# Shaping a nanobody interface against a Pseudomonas type III secretion protein

The target is a type III secretion protein from Pseudomonas.

Target sequence: MKLSNEQQDVLQLLAWLHLQCAKPERARVLLEVLLRADPLHRGGCRAAVVVALELGDWAGAERQCLALREAGESRPALWLCLSQAQQMAGRLEQAQASYAEYQRRKARP

Starting nanobody, numbered sequentially along the chain: QLQLVESGGGLVQAGGSMRLSCAASRNIIFSMLGWHRQAPGKQRELVAKIFSEYANYADSVKGRFTISRDNTKNTVYLQMNSLKVEDTAVYYCAALDLRTFDDYWGQGTQVTVSS

This is the structural model for those sequences.
Amino acid sequence: MKLSNEQQDVLQLLAWLHLQCAKPERARVLLEVLLRADPLHRGGCRAAVVVALELGDWAGAERQCLALREAGESRPALWLCLSQAQQMAGRLEQAQASYAEYQRRKARP
Amino acid sequence: QLQLVESGGGLVQAGGSMRLSCAASRNIIFSMLGWHRQAPGKQRELVAKIFSEYANYADSVKGRFTISRDNTKNTVYLQMNSLKVEDTAVYYCAALDLRTFDDYWGQGTQVTVSS
Repeated sequence: MKLSNEQQDVLQLLAWLHLQCAKPERARVLLEVLLRADPLHRGGCRAAVVVALELGDWAGAERQCLALREAGESRPALWLCLSQAQQMAGRLEQAQASYAEYQRRKARP
Repeated sequence: QLQLVESGGGLVQAGGSMRLSCAASRNIIFSMLGWHRQAPGKQRELVAKIFSEYANYADSVKGRFTISRDNTKNTVYLQMNSLKVEDTAVYYCAALDLRTFDDYWGQGTQVTVSS
């Protein structure tokens, strides 16, 4: 499926609005459409991480963090989100490693 | 630039209650908000997080702690009940701006639970 840049922007906006209205399942549906058209859409990947975390889908949140990294996300918050997903899933050693990576990236001059 | 300021920490006896507040310098509607804590010699860990009205808690605090937010006051709260000595830590308020993916932290507030 091909979407214009404007259609992608509308899908991302609607997903954020649904999240603000406590409709994370509806936000997920919109993000699935967006990310099927552009799997490395950075704004869509960021929103998908948030949706997965909000829904308690810790494995999905981890998958979406890896997709966001593939999309070129360099902000330290990626590793913070990954650490949170891993902690909540009970994978504490992995969460500690991800948090250490977050700290390294946060501390760069 | 979003600034976060924690308040409400201090000394409390085990079994007691305490409420932490975190005031944000601007509106937090597009932010995932959380409380983290760092005990001496340990890495900082997530305690609770909230976006919109959905909250999640670390297993160690479920049923005892409640996170809430008041968007009109740009404030997030952590109500801590049935406190244990192992809850002793510096507690940090955190915000992740979901539009920019920038993270912000407060200076931390000490919570000490005495036996």

All structures and binding outcomes here are model predictions, not experimental measurements.

## The CDR loops and the binding pose

The first variant carries N56D/L96G/L98W. In the starting binder, Asn56 rests on target Trp58, Leu96 grazes target Ala77 and Cys81, and Leu98 lies against target Trp16 and Val50. By the model, this variant is far less likely to bind. No reliable pose emerges, so contacts cannot explain the loss. The starting design remains the parent sequence, which is replaced only when a variant improves on it.

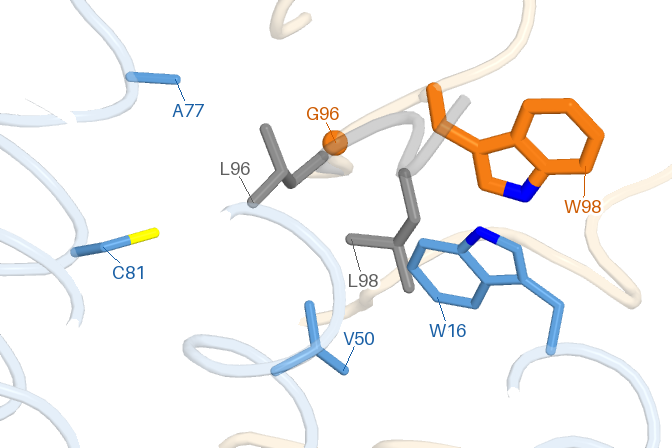
L98W and L96G are overlaid on the earlier pose, with old side chains gray, new ones orange, and target Trp16, Val50, Ala77 and Cys81 blue. The close-ups each come from a single predicted structure, whose polar contacts are dashed; the text goes by what most predictions agree on, which may be fewer bonds.

F30Q/S52H alters binder Phe30 in CDR1 and Ser52 in CDR2, which both touch target Gln20, the serine through a hydrogen bond to its backbone. Predicted binding becomes far less likely. In a shifted pose, binder Gln30 hydrogen-bonds to the backbone of target Leu19, and binder His52 to target Glu54. These polar links may be poor compensation for buried aromatic surface.

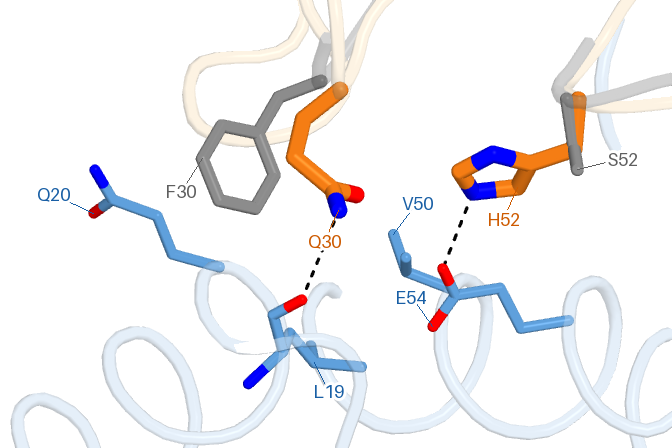
F30Q and S52H appear near target Leu19, Gln20 and Glu54, with the old binder overlaid on the new pose.

In E53K/N56V/D103M, the outgoing CDR2 residues Glu53 and Asn56 contact target Ala22 and Trp58, while CDR3 Asp103 hydrogen-bonds to target Tyr102 and forms a salt bridge with target Lys106. The model finds binding less likely. The binder moves: its Lys53 has no stable partner, Val56 meets target Gln84, Gln87 and Met88, and Met103 meets target Leu80. Losing the charge pair plausibly contributes.

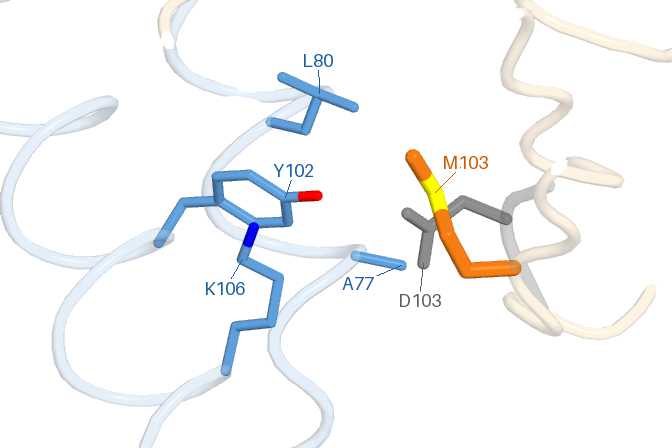
D103M is shown with target Leu80, Tyr102 and Lys106.

K49Q/L96V replaces CDR2 Lys49, which lies against target Leu53 and Trp58 and bonds to the former's backbone, and CDR3 Leu96, which skims target Ala77 and Cys81. This variant is far more likely to bind, by the model, and becomes the parent sequence. In its new pose, binder Gln49 hydrogen-bonds to the side chain and backbone of target Gln84 and touches target Met88, while binder Val96 sits on target Leu80. Binder Phe30 also gains target Leu19 and Val50. A neutral amide and a shorter hydrophobe may together let the loops seat better on the helices.

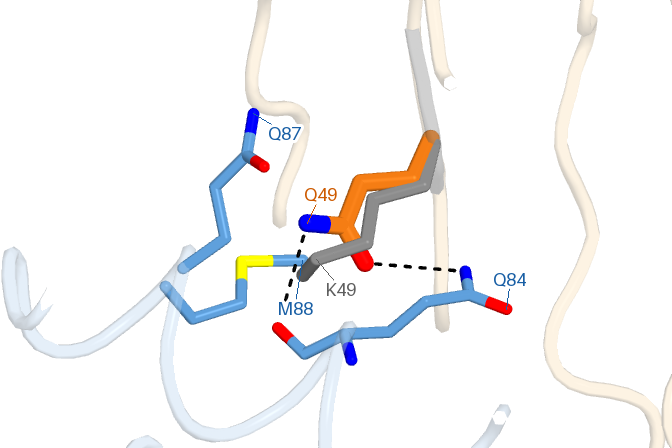
K49Q appears beside target Gln84, Gln87 and Met88, with the old binder overlaid on the new pose.

## Contacts along the target helices

In the new parent sequence, binder Phe30 nestles among target Trp16, Leu19, Gln20 and Val50, and binder Asn56 bonds to target Gln87 and touches target Met88. With F30S/N56Q, the model considers binding far less likely. Binder Ser30 holds no lasting contact, binder Gln56 moves to target Trp58, and some framework contacts of the starting pose return. The ring may help anchor the newer pose.

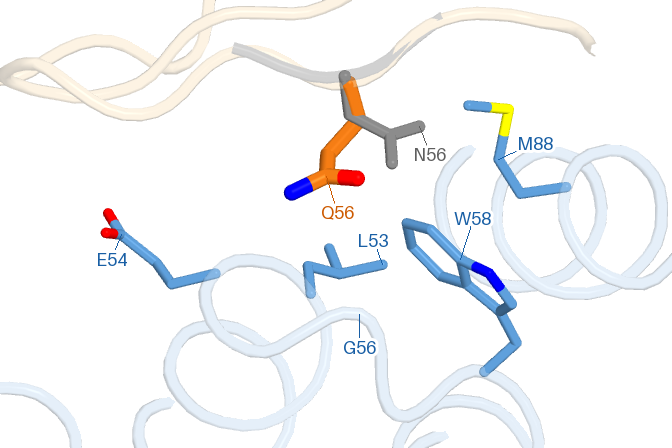
N56Q is drawn with target Trp58 and Met88, the old binder superimposed on the new pose.

M32S/T100Y changes CDR1 Met32, which contacts target Leu53, Cys81 and Gln84, and CDR3 Thr100, whose backbone bonds to target Arg75. The predicted chance of binding falls. Binder Ser32 hydrogen-bonds to target Gln84, and binder Tyr100 only brushes the arginine. Lost nonpolar packing, the lost backbone bond or both could be responsible.

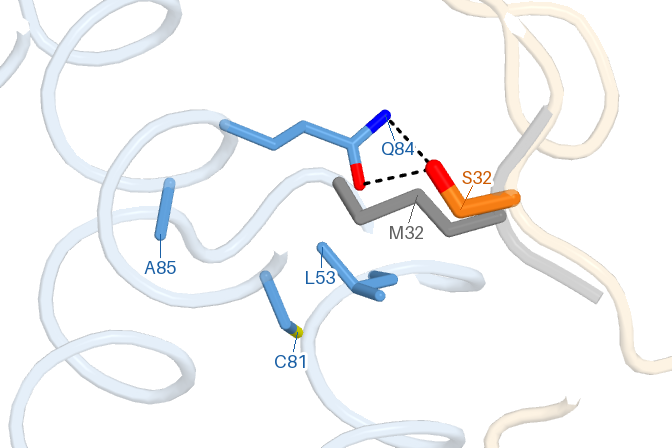
M32S is shown among target Leu53, Cys81 and Gln84.

Before the S52R/T100P swaps, binder Ser52 hydrogen-bonds to target Glu54, and binder Thr100 makes its backbone link to target Arg75. The variant is less likely to bind, according to the model. Although binder Arg52 forms a salt bridge with the glutamate, binder Pro100 has no steady contact. Proline restricts the backbone and may distort CDR3.

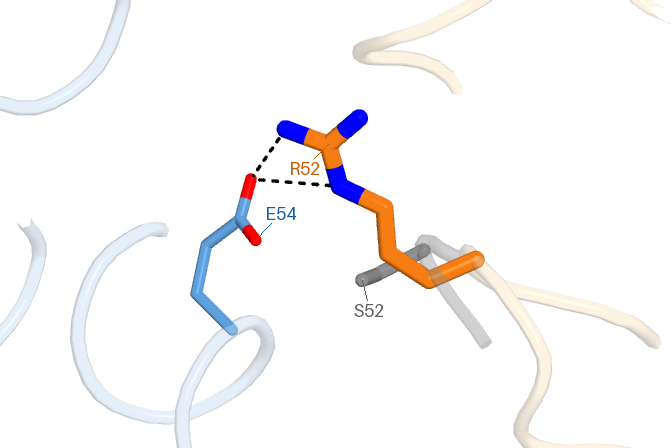
S52R is shown beside target Glu54.

Q49L/N56P removes the binder amides that hydrogen-bond to target Gln84 and Gln87. Modelled binding is less likely. Binder Leu49 lies against target Leu80 and Gln84, and binder Pro56 against target Gln84, Gln87 and Met88. Neither side chain can hydrogen-bond, suggesting that these target glutamines prefer polar partners.

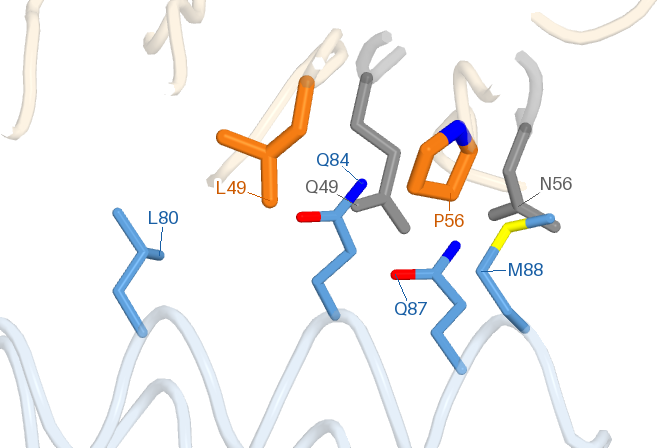
Q49L and N56P appear with target Leu80, Gln84, Gln87 and Met88.

M32H/N56S/Y57T involves binder Met32, lying on target Leu53, Cys81 and Gln84, and binder Asn56 and Tyr57, which respectively bond to and graze target Gln87. The model rates it far less likely to bind. Binder His32 bonds to target Gln84, while binder Gln49 loses its bond to that side chain, hinting at competition. Binder Ser56 retains only target Met88, and binder Thr57 stays peripheral.

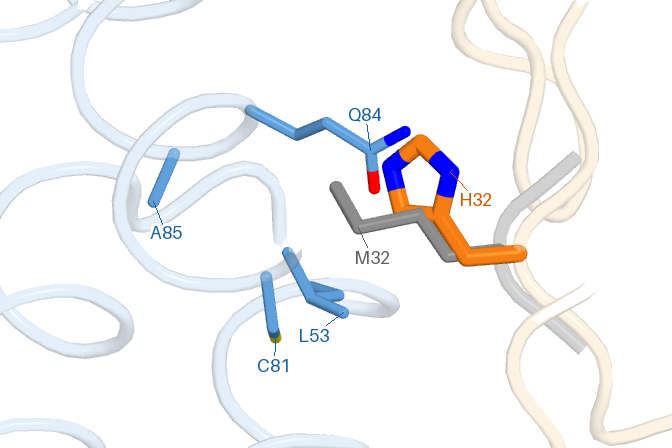
M32H is drawn with target Leu53, Cys81 and Gln84.

## The aromatic positions of CDR1 and CDR2

F51E/Y54R/A58H lies wholly in CDR2. Binder Phe51 covers target Leu53 and Glu54, binder Tyr54 bonds to that glutamate's backbone and rests on target Gly56 and Trp58, and binder Ala58 skims target Gln87. Binding is far less likely in the prediction. Binder Glu51 now lies against target Glu54, where like charges probably repel, and binder Arg54 and His58 make only glancing contact.

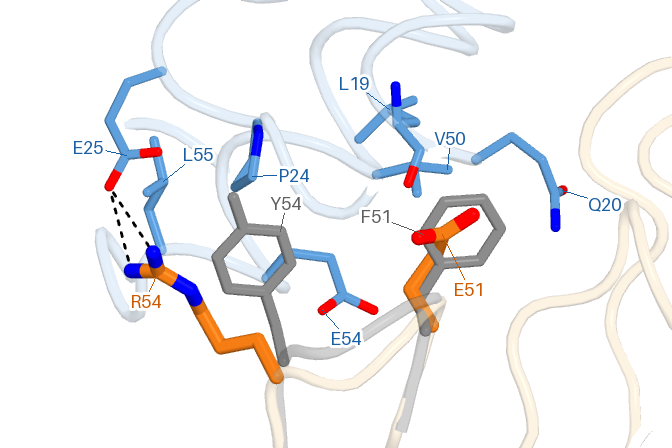
Y54R and F51E appear near target Glu54 and Leu55, with the old binder overlaid on the new pose.

F30Y/V96A adds a hydroxyl to the binder ring seated among target Trp16, Leu19, Gln20 and Val50, and trims the valine resting on target Leu80. The modelled likelihood of binding drops sharply. Binder Tyr30 bonds to the backbones of target Leu19 and Gln20 but leaves target Val50, and binder Ala96 hardly reaches target Ala77 and Leu80. Both swaps may loosen hydrophobic packing.

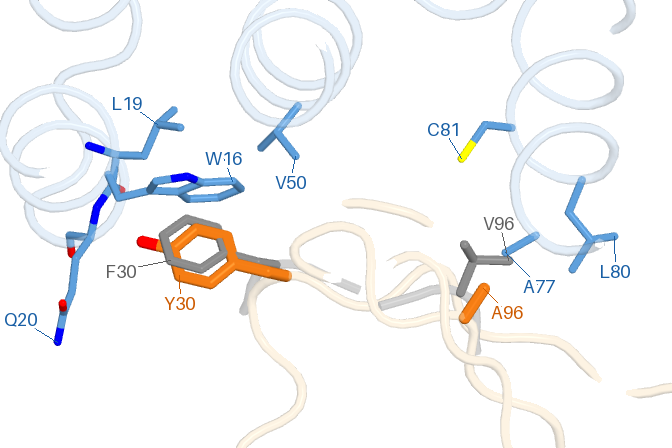
F30Y and V96A are shown with target Trp16, Leu19, Gln20, Val50 and Leu80.

F30N/Y54R replaces that same CDR1 ring and the binder tyrosine lying on target Gly56 and Trp58. By the model, the variant is less likely to bind. The pose changes, with binder Asn30 bonding to target Gln20 and binder Arg54 forming a salt bridge with target Glu25. These polar contacts apparently do not make up for the rings.

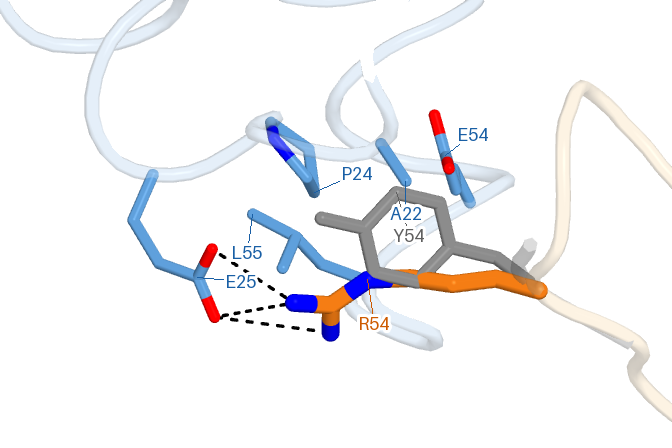
Y54R is drawn near target Pro24, Glu25 and Glu54, the old binder superimposed on the new pose.

## The CDR3 tip and the flanking loops

In I29R/Y54F/F101Y, the outgoing CDR1 Ile29 has no stable partner, binder Tyr54 rests on target Gly56 and Trp58, and CDR3 Phe101 sits among target Arg46, Val49, Leu68, Leu78 and Cys81. The model finds this variant more likely to bind, and all three swaps enter the parent sequence. Binder Arg29 forms a salt bridge with target Glu54 and bonds to the backbone of target Leu19. Binder Phe54 adds target Met88 and, through its backbone, target Gln84, while binder Tyr101 trades target Val49 for Arg75 and Ala77. The new charge pair may help, but its effect is not isolated.

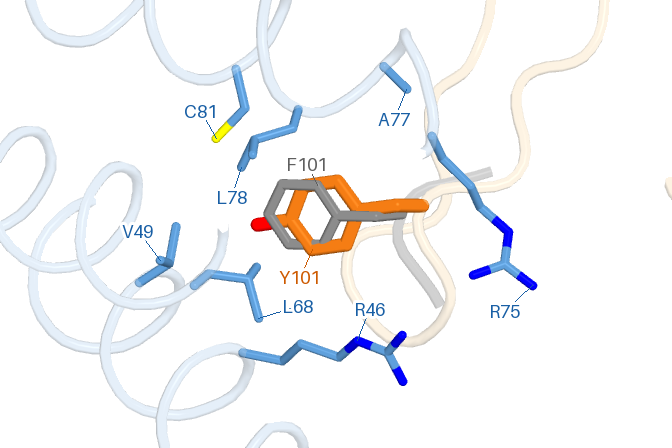
F101Y is shown among target Arg46, Val49, Leu68, Arg75 and Leu78.

R99K/Y101F changes binder Arg99, which leans on target Trp16, and reverses the swap beside target Leu68 and Leu78. Predicted binding is about as likely as before, and the parent sequence is kept. Binder Lys99 still touches the tryptophan, and binder Phe101 resumes its earlier contacts. The hydroxyl seems dispensable, unless the swaps offset each other.

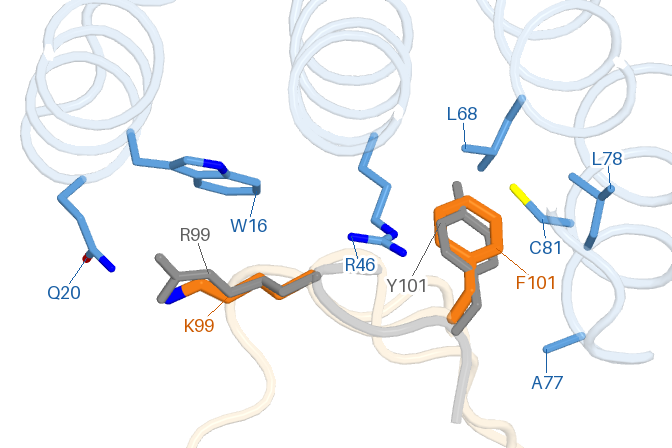
Y101F and R99K appear with target Trp16, Arg46, Leu68 and Leu78.

R29I/F51V/F54M replaces the binder arginine paired with target Glu54, the ring over target Val50, Leu53 and Glu54, and the ring over target Gly56, Trp58 and Met88. The result is far less likely to bind, by the model. Binder Ile29 merely brushes target Gln20, binder Val51 keeps only target Leu53, and binder Met54 touches target Glu54 and Trp58. The missing salt bridge and reduced packing probably share responsibility.

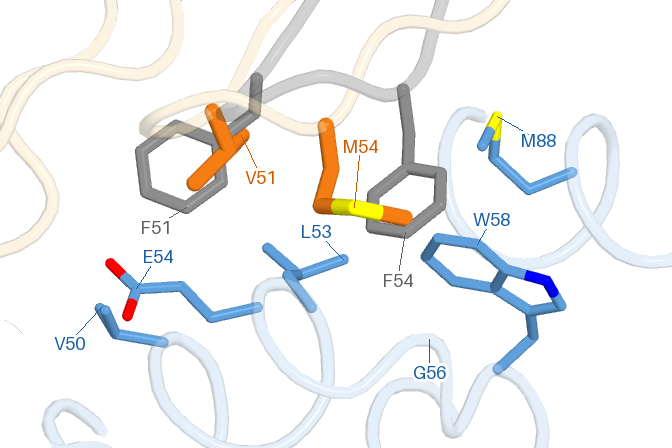
F54M and F51V are drawn with target Val50, Leu53, Glu54, Trp58 and Met88.

M32F/F54Y/R99M alters binder Met32, on target Cys81 and Gln84; binder Phe54, on target Gly56, Trp58 and Met88; and binder Arg99, on target Trp16. The model judges binding less likely. Binder Phe32 exchanges target Cys81 for Leu80, binder Tyr54 loses the backbone bond to target Gln84, and binder Met99 keeps the tryptophan. Framework His36 loses target Leu80 and Tyr99, perhaps because the new ring at position 32 crowds it.

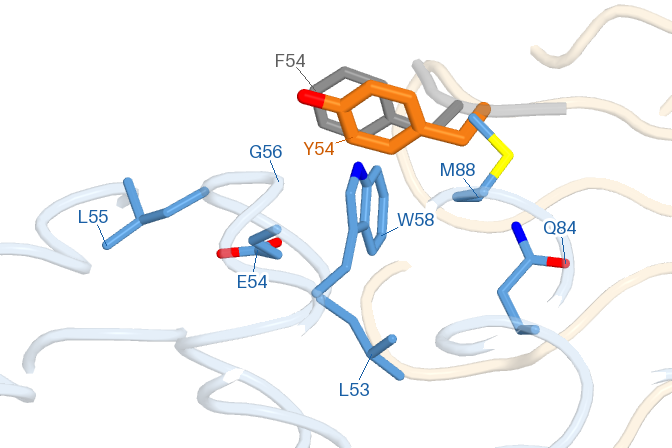
F54Y is shown beside target Gly56, Trp58, Gln84 and Met88.

## The interface as a whole

The best design carries I29R/K49Q/Y54F/L96V/F101Y. It has a confidently predicted interface and, by the model, is far more likely to bind than the starting nanobody.

Final sequence: QLQLVESGGGLVQAGGSMRLSCAASRNIRFSMLGWHRQAPGKQRELVAQIFSEFANYADSVKGRFTISRDNTKNTVYLQMNSLKVEDTAVYYCAAVDLRTYDDYWGQGTQVTVSS

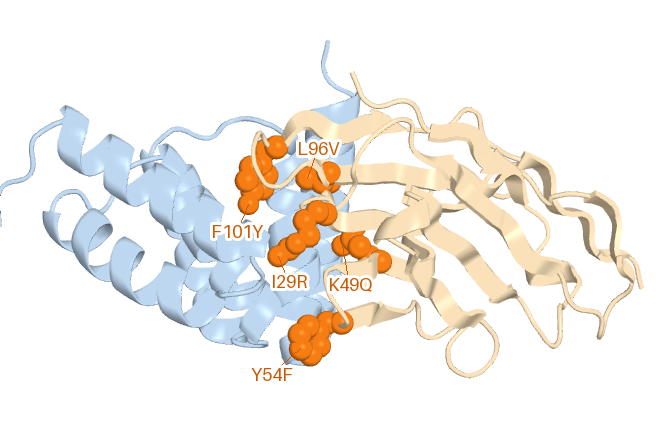
The final complex shows the target in pale blue and the binder in pale orange, with side chains that differ from the start as orange spheres.

Because the swaps come in groups, preferences at single positions are inferences. The predictions favor aromatic rings on the target's nonpolar patches: binder Phe30 by target Trp16 and Leu19, binder Phe51 over target Val50 and Leu53, binder Phe54 by target Trp58 and Met88, and tyrosine or phenylalanine at binder position 101 by target Leu68 and Leu78. The binder's flexible Met32 and compact Val96 suit the helix bearing target Leu80 and Cys81.

The favored polar contacts pair binder amides Gln49 and Asn56 with the region of target Gln84 and Gln87. Salt bridges join binder Arg29, Asp102 and Asp103 to target Glu54, Arg75 and Lys106, respectively, although binder Asp102 is never varied.

The predictions disfavor variants with polar replacements for binder Phe30, including tyrosine, an acid at position 51, nonaromatic residues at 51 or 54, or very small ones at 96. Variants replacing binder Met32, Ser52, Asn56 or Thr100 also fare worse. In these models, a new hydrogen bond or salt bridge seldom repays the loss of hydrophobic packing.